# Fitting a nanobody to homologous-pairing protein 2

The target is homologous-pairing protein 2 homolog, a vertebrate protein involved in meiotic recombination, and the sequence here may cover just one domain. The binding site combines a strand surface, carrying lysines and aromatic side chains, with a neighbouring loop.

Target sequence: NEEIASVILAYLNEKNRPYSAQDVFCNLQKQHGLGKTAVVKAMELLALEGKIKEKTYGKQKIYFADQVSPFTWNVALLCT

Starting nanobody, 119 residues: QVQLVESGGGLVQPGGSLRLSCAASGFTSHINLMYWVRQAPGKGPEWLSHMDFHDGEIKYTDSVKGRFTISRDNAKNTLYLQMNSLKPDDTAVYYCVAFDFEYGTPEYWGQGTQVTVSS

Co-folded model of the target and the binder:
Amino acid sequence: NEEIASVILAYLNEKNRPYSAQDVFCNLQKQHGLGKTAVVKAMELLALEGKIKEKTYGKQKIYFADQVSPFTWNVALLCT
Amino acid sequence: QVQLVESGGGLVQPGGSLRLSCAASGFTSHINLMYWVRQAPGKGPEWLSHMDFHDGEIKYTDSVKGRFTISRDNAKNTLYLQMNSLKPDDTAVYYCVAFDFEYGTPEYWGQGTQVTVSS
């Protein structure tokens, strides 16, 4: 739980671009053995704690890292 | 599909000013968020500023606060970056980046425009 949130926070801070929870799940699932529900709950908790920012765009919740490092350009991976 | 084209780069002396433009075309009605990003030689990309079209939020990285101003022209689908008090360290290729949050989080990049600050 705490380990999952730490991994997600590090990922978001490193990439420093907006992601949905689905994107984060798809990008991290193989490397860390994470389930989607665990990722969603961890991101909601991080946002509640003020460690990341959540915004709602239509039906999507999008999560933003605290901007403490240079923006890292990455191709977004979409799981459908 | 969204296409972004940056313009307004060039050679300027330290202390000078430039105004960059980013013209968006294609399916632009779904763009929610746009960024200005730069990449200096031998360095990774650096986020500079963004404007969120959904809630109106504007943010700047500390190194450009007070010198750079992001703005847009809704009628022309054009994003601007007014750059004042330019320094040699601002030398880079400047890109605009747009995010469409309707489905997934696809990002679109322009080709970049070169800014060179040199005496």
């Amino acid at each position: 739980n705490e380990e999952i949130a730490s991994v997600i926070l590090a990922y978001l801070n490193e990439k420093n671009r907006p992601y949905s929870a689905q994107d984060v799940f798809c990008n991290l699932q193989k490397q860390h053995g994470l389930g989607k529900t665990a990722v969603v709950k961890a991101m909601e908790l991080l946002a509640l704690e003020g460690k990341i920012k959540e915004k709602t765009y239509g039906k999507q919740k999008i999560y933003f890292a605290d901007q403490v490092s240079p923006f890292t350009w990455n191709v977004a991976l979409l799981c459908t | 599909q969204v296409q972004l084209v940056e313009s307004g780069g060039g050679l300027v002396q330290p202390g000078g000013s430039l105004r960059l433009s980013c013209a968006a075309s294609g399916f632009t009605s779904h763009i929610n968020l746009m960024y200005w990003v730069r990449q200096a030689p031998g360095k990774g990309p650096e986020w500079l500023s963004h404007m969120d079209f959904h809630d109106g939020e504007i943010k700047y990285t500390d190194s450009v606060k007070g010198r750079f101003t992001i703005s847009r022209d809704n009628a022309k689908n054009t994003l601007y970056l007014q750059m004042n008090s330019l320094k040699p360290d601002d030398t880079a290729v400047y890109y605009c980046v747009a995010f469409d949050f309707e489905y997934g989080t696809p990002e679109y990049w322009g080709q970049g425009t070169q800014v060179t600050v040199s005496s």

Numbering runs sequentially along each chain, without an antibody numbering scheme. All structures and binding effects are computed, and none has been tested experimentally. Each round modifies the best design so far, and every change is in the binder.

## The strand surface and the Arg17 loop

Q: Round 1 tries Y35H + D55Y. In CDR1, Tyr35 rests on target Pro18; in CDR2, Asp55 forms a salt bridge with target Lys55. What happens?

A: Predicted binding is essentially unchanged, and neither change is kept. The pose shifts and His35 finds no steady partner, while Tyr55 lies along target Lys55, Thr56 and Tyr57, hydrogen-bonding to the Thr56 backbone. Gains and losses may cancel.

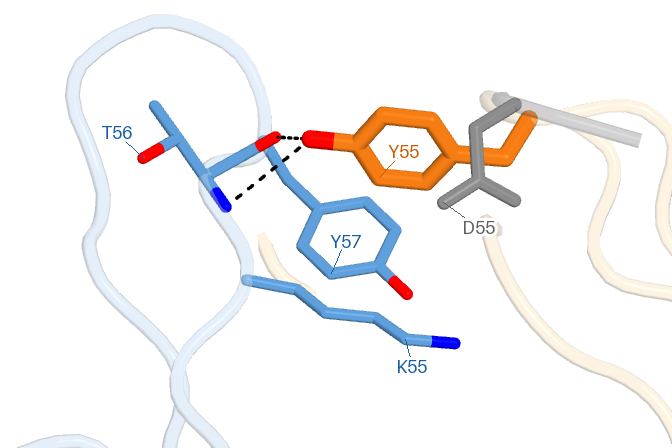
D55Y beside target Lys55, Thr56 and Tyr57, with the old side chain gray, the new one orange and target residues blue. Here and below, any dashes link polar atoms that lie close in one sampled model; the text follows the consensus of the predictions, so the two can differ.

Q: Glu57 pairs with target Lys53 and Lys55. Phe101, in CDR3, sits against target Pro18, Tyr57 and Ile62, with a backbone hydrogen bond to Gln60. How does E57L + F101M fare in round 2?

A: It scores far below the start and cannot be placed reliably. Losing the charge, the ring or both could be responsible.

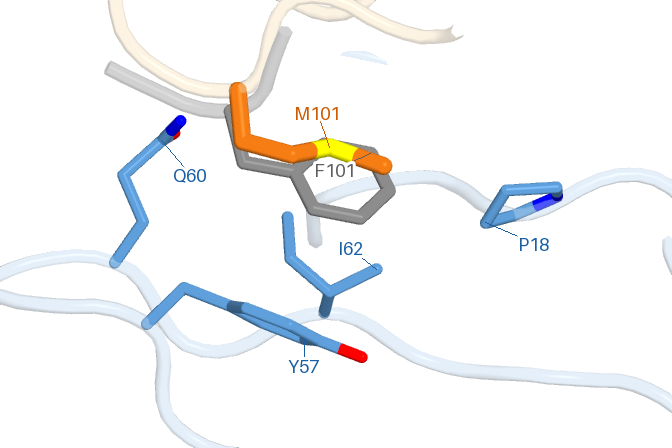
F101M with target Pro18, Tyr57, Gln60 and Ile62.

Q: Round 3 makes F99R + G104F in CDR3. Phe99 covers target Arg17 and Pro18, and the Gly104 backbone hydrogen-bonds to target Gln60. What follows?

A: Predicted binding is greatly reduced, and the binding mode is uncertain. Arg99 might repel target Arg17, while a ring replacing glycine might crowd the loop.

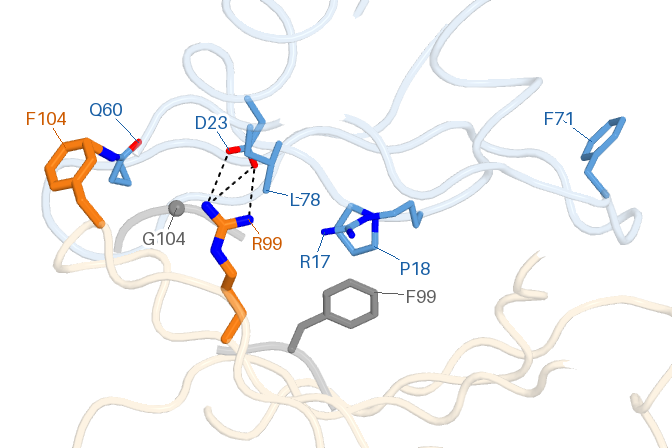
F99R + G104F with target Arg17, Pro18, Asp23 and Gln60.

Q: Asp52 forms a salt bridge with target Lys55 and both touches and hydrogen-bonds to Tyr57. Phe99 and Glu107 meet target Arg17, the latter through a salt bridge. What does round 4's D52L + F99Q + E107V do?

A: It gives a much poorer predicted binder with no dependable placement. Two charge pairs and a ring go together, so their costs cannot be separated.

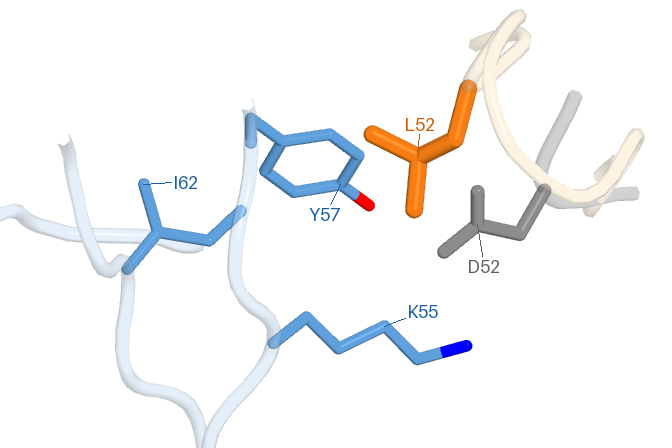
D52L with target Lys55, Tyr57 and Ile62.

Q: Round 5 brings Y35R + F99L + T105V. Tyr35 and Phe99 share target Pro18, while Thr105 hydrogen-bonds to target Arg17 and Asp23 and touches Tyr19. How does it compare?

A: It scores below the start, and its pose is unresolved. Losing two rings and the threonine hydroxyl plausibly loosens the hold on this loop.

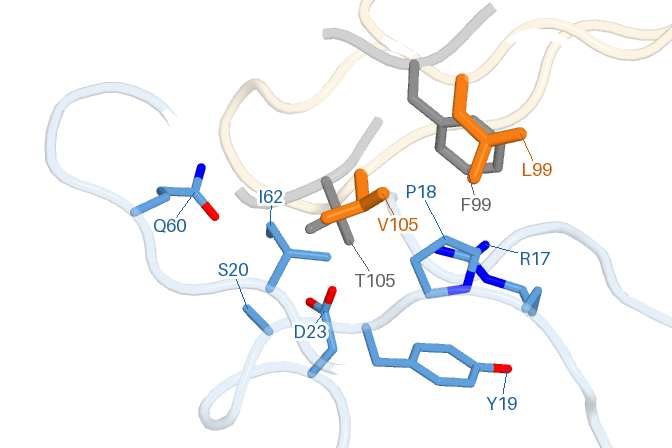
T105V + F99L with target Arg17, Pro18, Tyr19 and Asp23.

Q: Round 6 tests T105I alone, at the threonine bonded to target Arg17 and Asp23. What is the effect?

A: Predicted binding is reduced. Ile105 keeps the backbone bond to Arg17 and touches target Tyr19, Ser20 and Ile62, but the side-chain hydrogen bonds vanish. Binder Phe101 also leaves Pro18, and Gly104 releases Gln60. Extra nonpolar contact apparently fails to compensate. The start remains the best design so far.

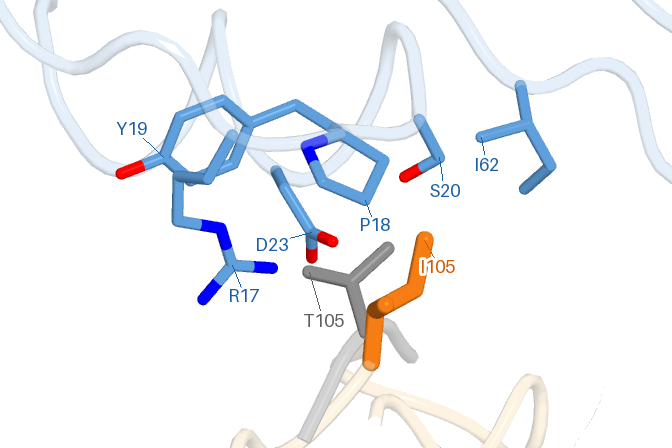
T105I with target Arg17, Tyr19, Ser20, Asp23 and Ile62.

## CDR2 and its neighbours

Q: Phe53, in CDR2, has no lasting contact with the target. What does F53L do in round 7?

A: Predicted binding is improved, and the change is kept. Leu53 makes no lasting contact either, but the pose shifts: framework Trp47 reaches target Arg17, and His50 reaches target Phe64. Thr105 gives up its hydrogen bonds to Arg17 and its contact with Tyr19. The benefit seems indirect, perhaps from how CDR2 settles.

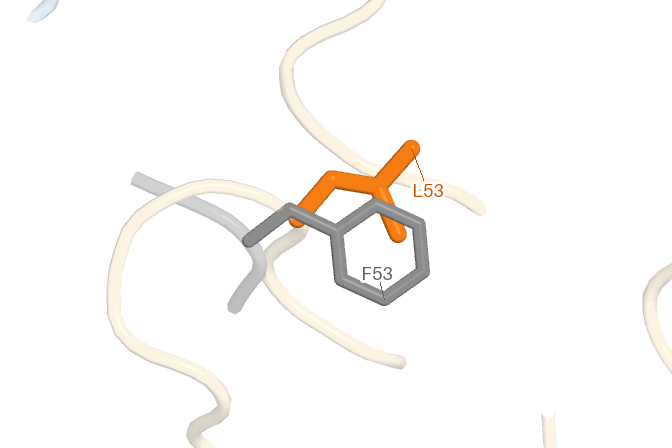
F53L, with no target residue near enough to draw.

Q: Round 8 combines H54T + D55F + Y103H. His54 now only grazes target Tyr57, Asp55 pairs with target Lys55, and Tyr103 has no steady partner. What results?

A: This is a better predicted binder, and all three changes carry forward. Thr54 rests on Tyr57, Phe55 spans target Lys55, Thr56 and Tyr57, and His103 stays uninvolved. Binder Glu102 gains contact with target Tyr57 and Gly58. Fuller coverage of the strand may help, though no single change can be credited.

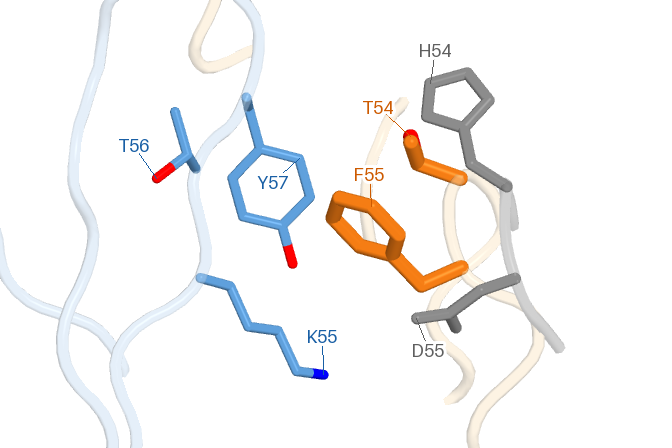
D55F + H54T with target Lys55, Thr56 and Tyr57.

Q: Asp100 lies between Phe99 and Phe101 but does not consistently touch the target. How does round 9's D100E fare?

A: It scores far below the best design so far. Glu100 also lacks a partner, yet the nanobody adopts a different pose. Contacts do not explain this; aspartate may help shape CDR3.

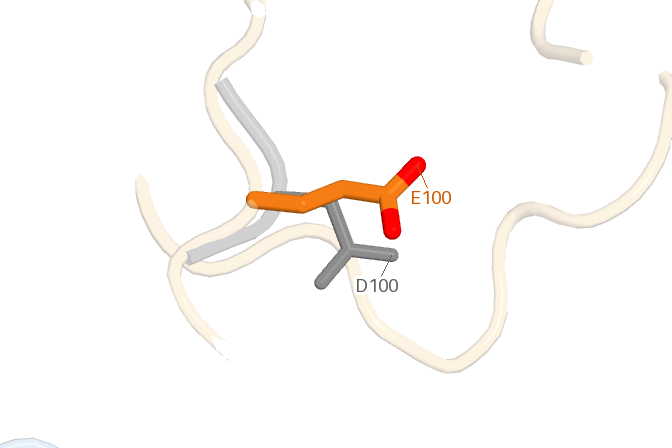
D100E, with no target residue close enough to show.

Q: Round 10 tries I58T + F101I. Ile58 brushes target Thr72, and Phe101 lies against target Pro18, Tyr57 and Ile62. What happens?

A: Predicted binding is sharply reduced, with no trustworthy pose. Branched isoleucine may fit poorly where a flat ring sat, although I58T could contribute.

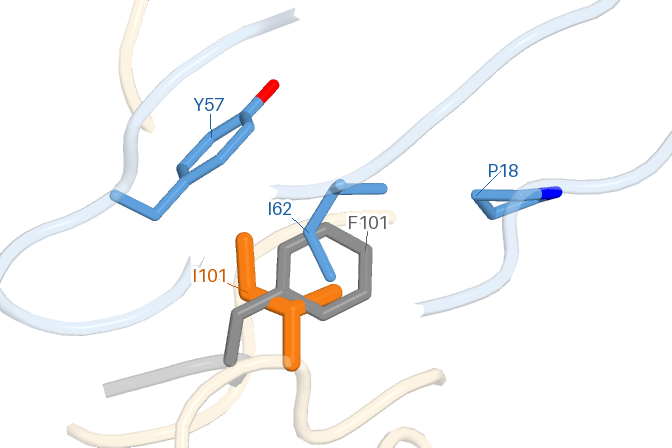
F101I with target Pro18, Tyr57 and Ile62.

Q: His50 leans on target Phe64, and Ile58 skims target Thr72. What comes of H50N + I58V in round 11?

A: The variant is a much poorer predicted binder. Neither smaller residue holds a contact, and the pose shifts. Binder Trp47 loses a backbone hydrogen bond to target Asn16, and Phe55 leaves target Thr56. The original side chains may brace this face.

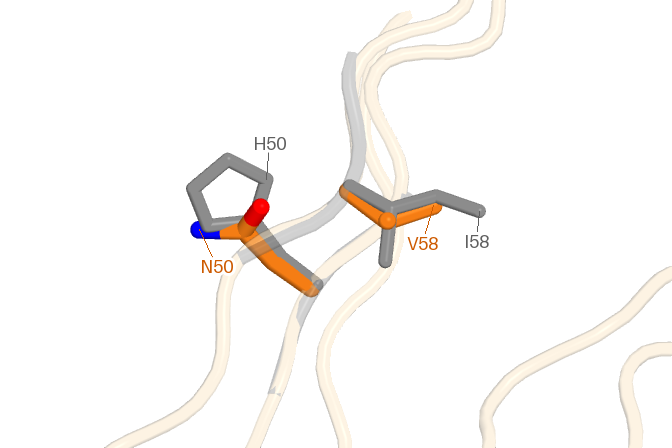
H50N + I58V, with no target residue within drawing range.

Q: Round 12 makes F55N, replacing the ring that spans target Lys55, Thr56 and Tyr57. How does it compare?

A: It scores far below the best design so far, and its placement is unreliable. Asparagine has neither the broad surface of phenylalanine or tyrosine nor the charge of aspartate, which probably explains the loss.

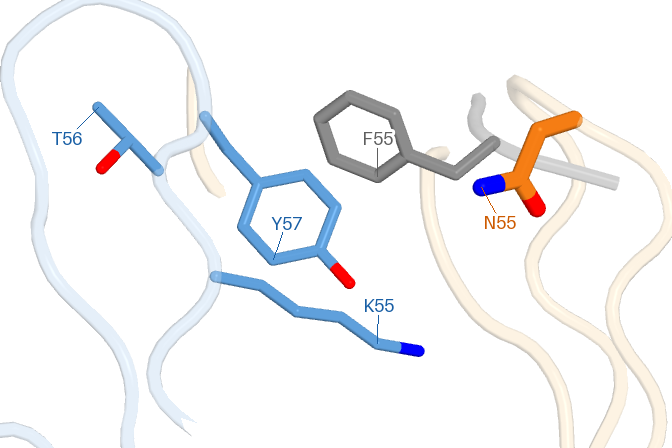
F55N with target Lys55, Thr56 and Tyr57.

Q: Round 13 changes that same ring with F55D + E57D. Glu57 currently pairs with target Lys55 and touches Trp73. What is the outcome?

A: Predicted binding is about level, so the best design so far stands. Both aspartates form salt bridges with Lys55, suggesting that charge pairing can substitute for aromatic contact here.

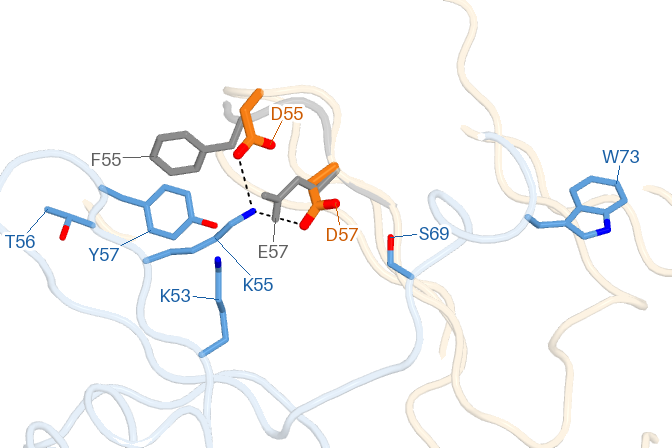
F55D + E57D with target Lys53, Lys55, Tyr57 and Trp73.

## CDR1, CDR3 and the surface around Pro18

Q: Neither Met34 in CDR1 nor Pro106 in CDR3 keeps a target contact. What does round 14's M34L + P106R do?

A: Predicted binding is improved, and both changes are kept. Neither new residue engages the target steadily, so contacts leave the gain unexplained. Internal packing or loop shape may be involved.

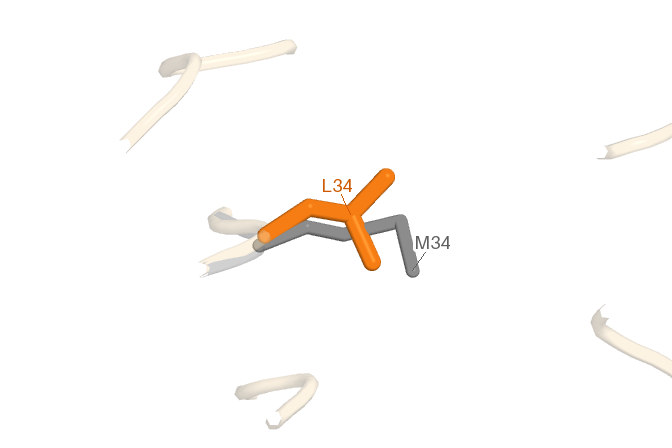
M34L, with no target residue nearby to draw.

Q: Round 15 tries L33A + E102Q + E107Q. Leu33 touches target Pro18 and Phe64, Glu102 meets target Tyr57 and Gly58, and Glu107 pairs with target Arg17. What follows?

A: The variant is a far poorer predicted binder. Ala33 loses contact, Gln102 retains only Tyr57, and Gln107 just grazes Arg17. As the pose shifts, binder Phe101 and Thr105 gain contacts, while His50, Phe55 and Phe99 each lose one. The missing leucine bulk and salt bridge are plausible causes.

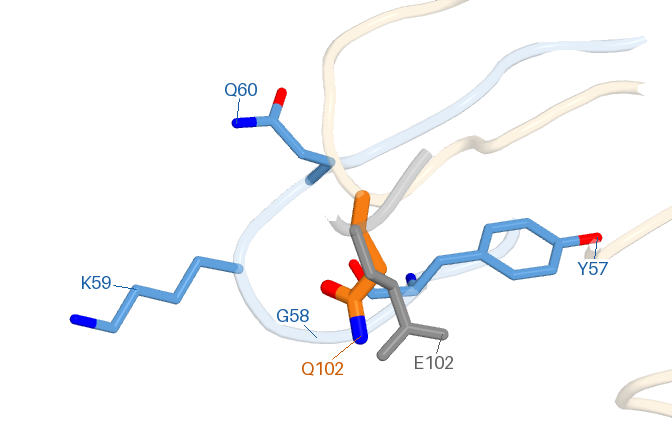
E102Q with target Tyr57, Gly58, Lys59 and Gln60.

Q: Asp52 holds target Lys55 and Tyr57, while Phe99 covers target Arg17 and Pro18. How does D52A + F99E fare in round 16?

A: Predicted binding is heavily reduced, and no convincing pose emerges. Glutamate could in principle pair with Arg17, but that evidently does not offset removing both the ring and the Asp52 carboxylate.

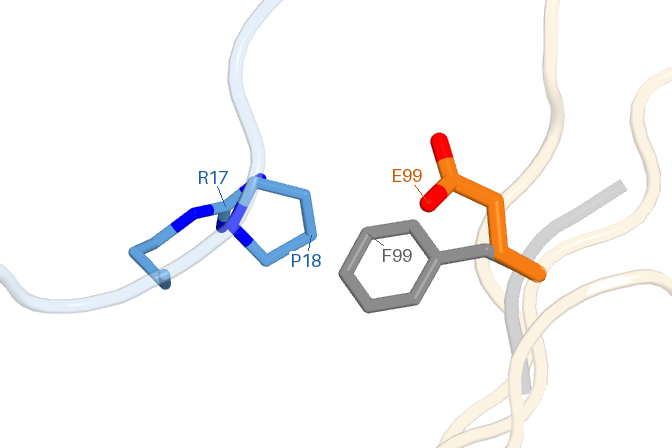
F99E with target Arg17 and Pro18.

Q: Round 17 makes L33Q + F101Y. Leu33 sits on target Pro18 and Phe64, and Phe101 contacts target Pro18, Tyr57, Gln60 and Ile62. What happens?

A: It scores far below the best design so far, with an uncertain binding mode. Both changes put polar groups against a largely nonpolar patch, where burying them may be costly.

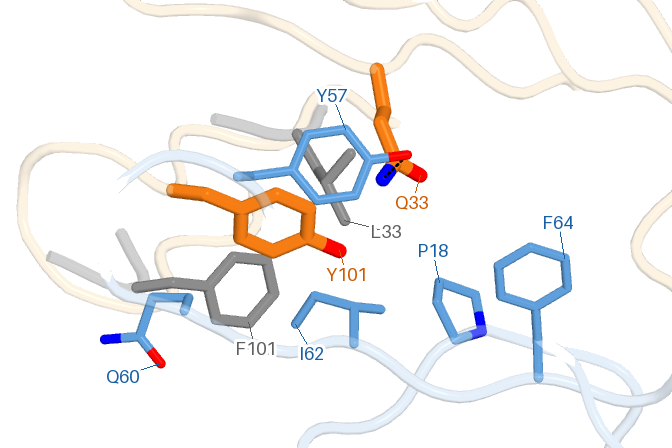
F101Y + L33Q with target Pro18, Tyr57, Gln60, Ile62 and Phe64.

## What this target wants

The best design overall comes from round 14 and carries M34L + F53L + H54T + D55F + Y103H + P106R. It is a far better predicted binder than the start, with a confidently modelled interface.

Final sequence: QVQLVESGGGLVQPGGSLRLSCAASGFTSHINLLYWVRQAPGKGPEWLSHMDLTFGEIKYTDSVKGRFTISRDNAKNTLYLQMNSLKPDDTAVYYCVAFDFEHGTREYWGQGTQVTVSS

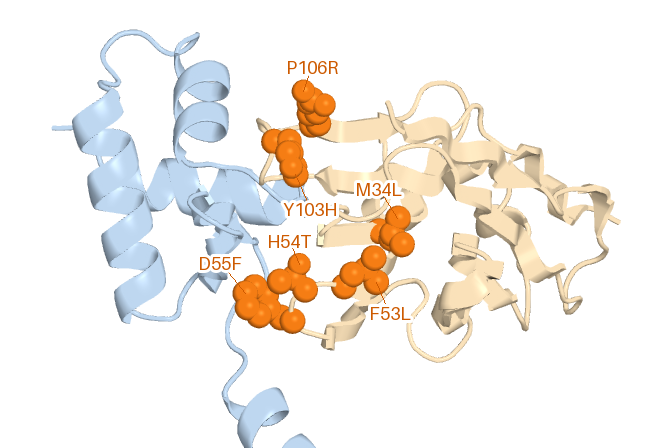
The final complex, with the target pale blue, the binder pale orange and side chains that differ from the start as orange spheres.

The predictions favor a nonpolar centre: binder Leu33, Tyr35, Phe99 and Phe101 around target Pro18, with Phe101 reaching Tyr57 and Ile62, and Leu33 and His50 covering Phe64. Around it, they favor acidic residues at binder positions 52 and 57 for target Lys55, and at 107 for target Arg17. Position 55 suits an aromatic ring or an aspartate, and position 105 suits threonine, which finally hydrogen-bonds to target Gln60.

They disfavor Asn55, Glu100 and Ile105, each tested alone. Every variant replacing Leu33, His50, Asp52, Phe99, Phe101 or Glu107 also fares worse, though always alongside other changes. Positions without direct contacts deserve attention too: predicted binding is improved by Leu53 and by Leu34 together with Arg106.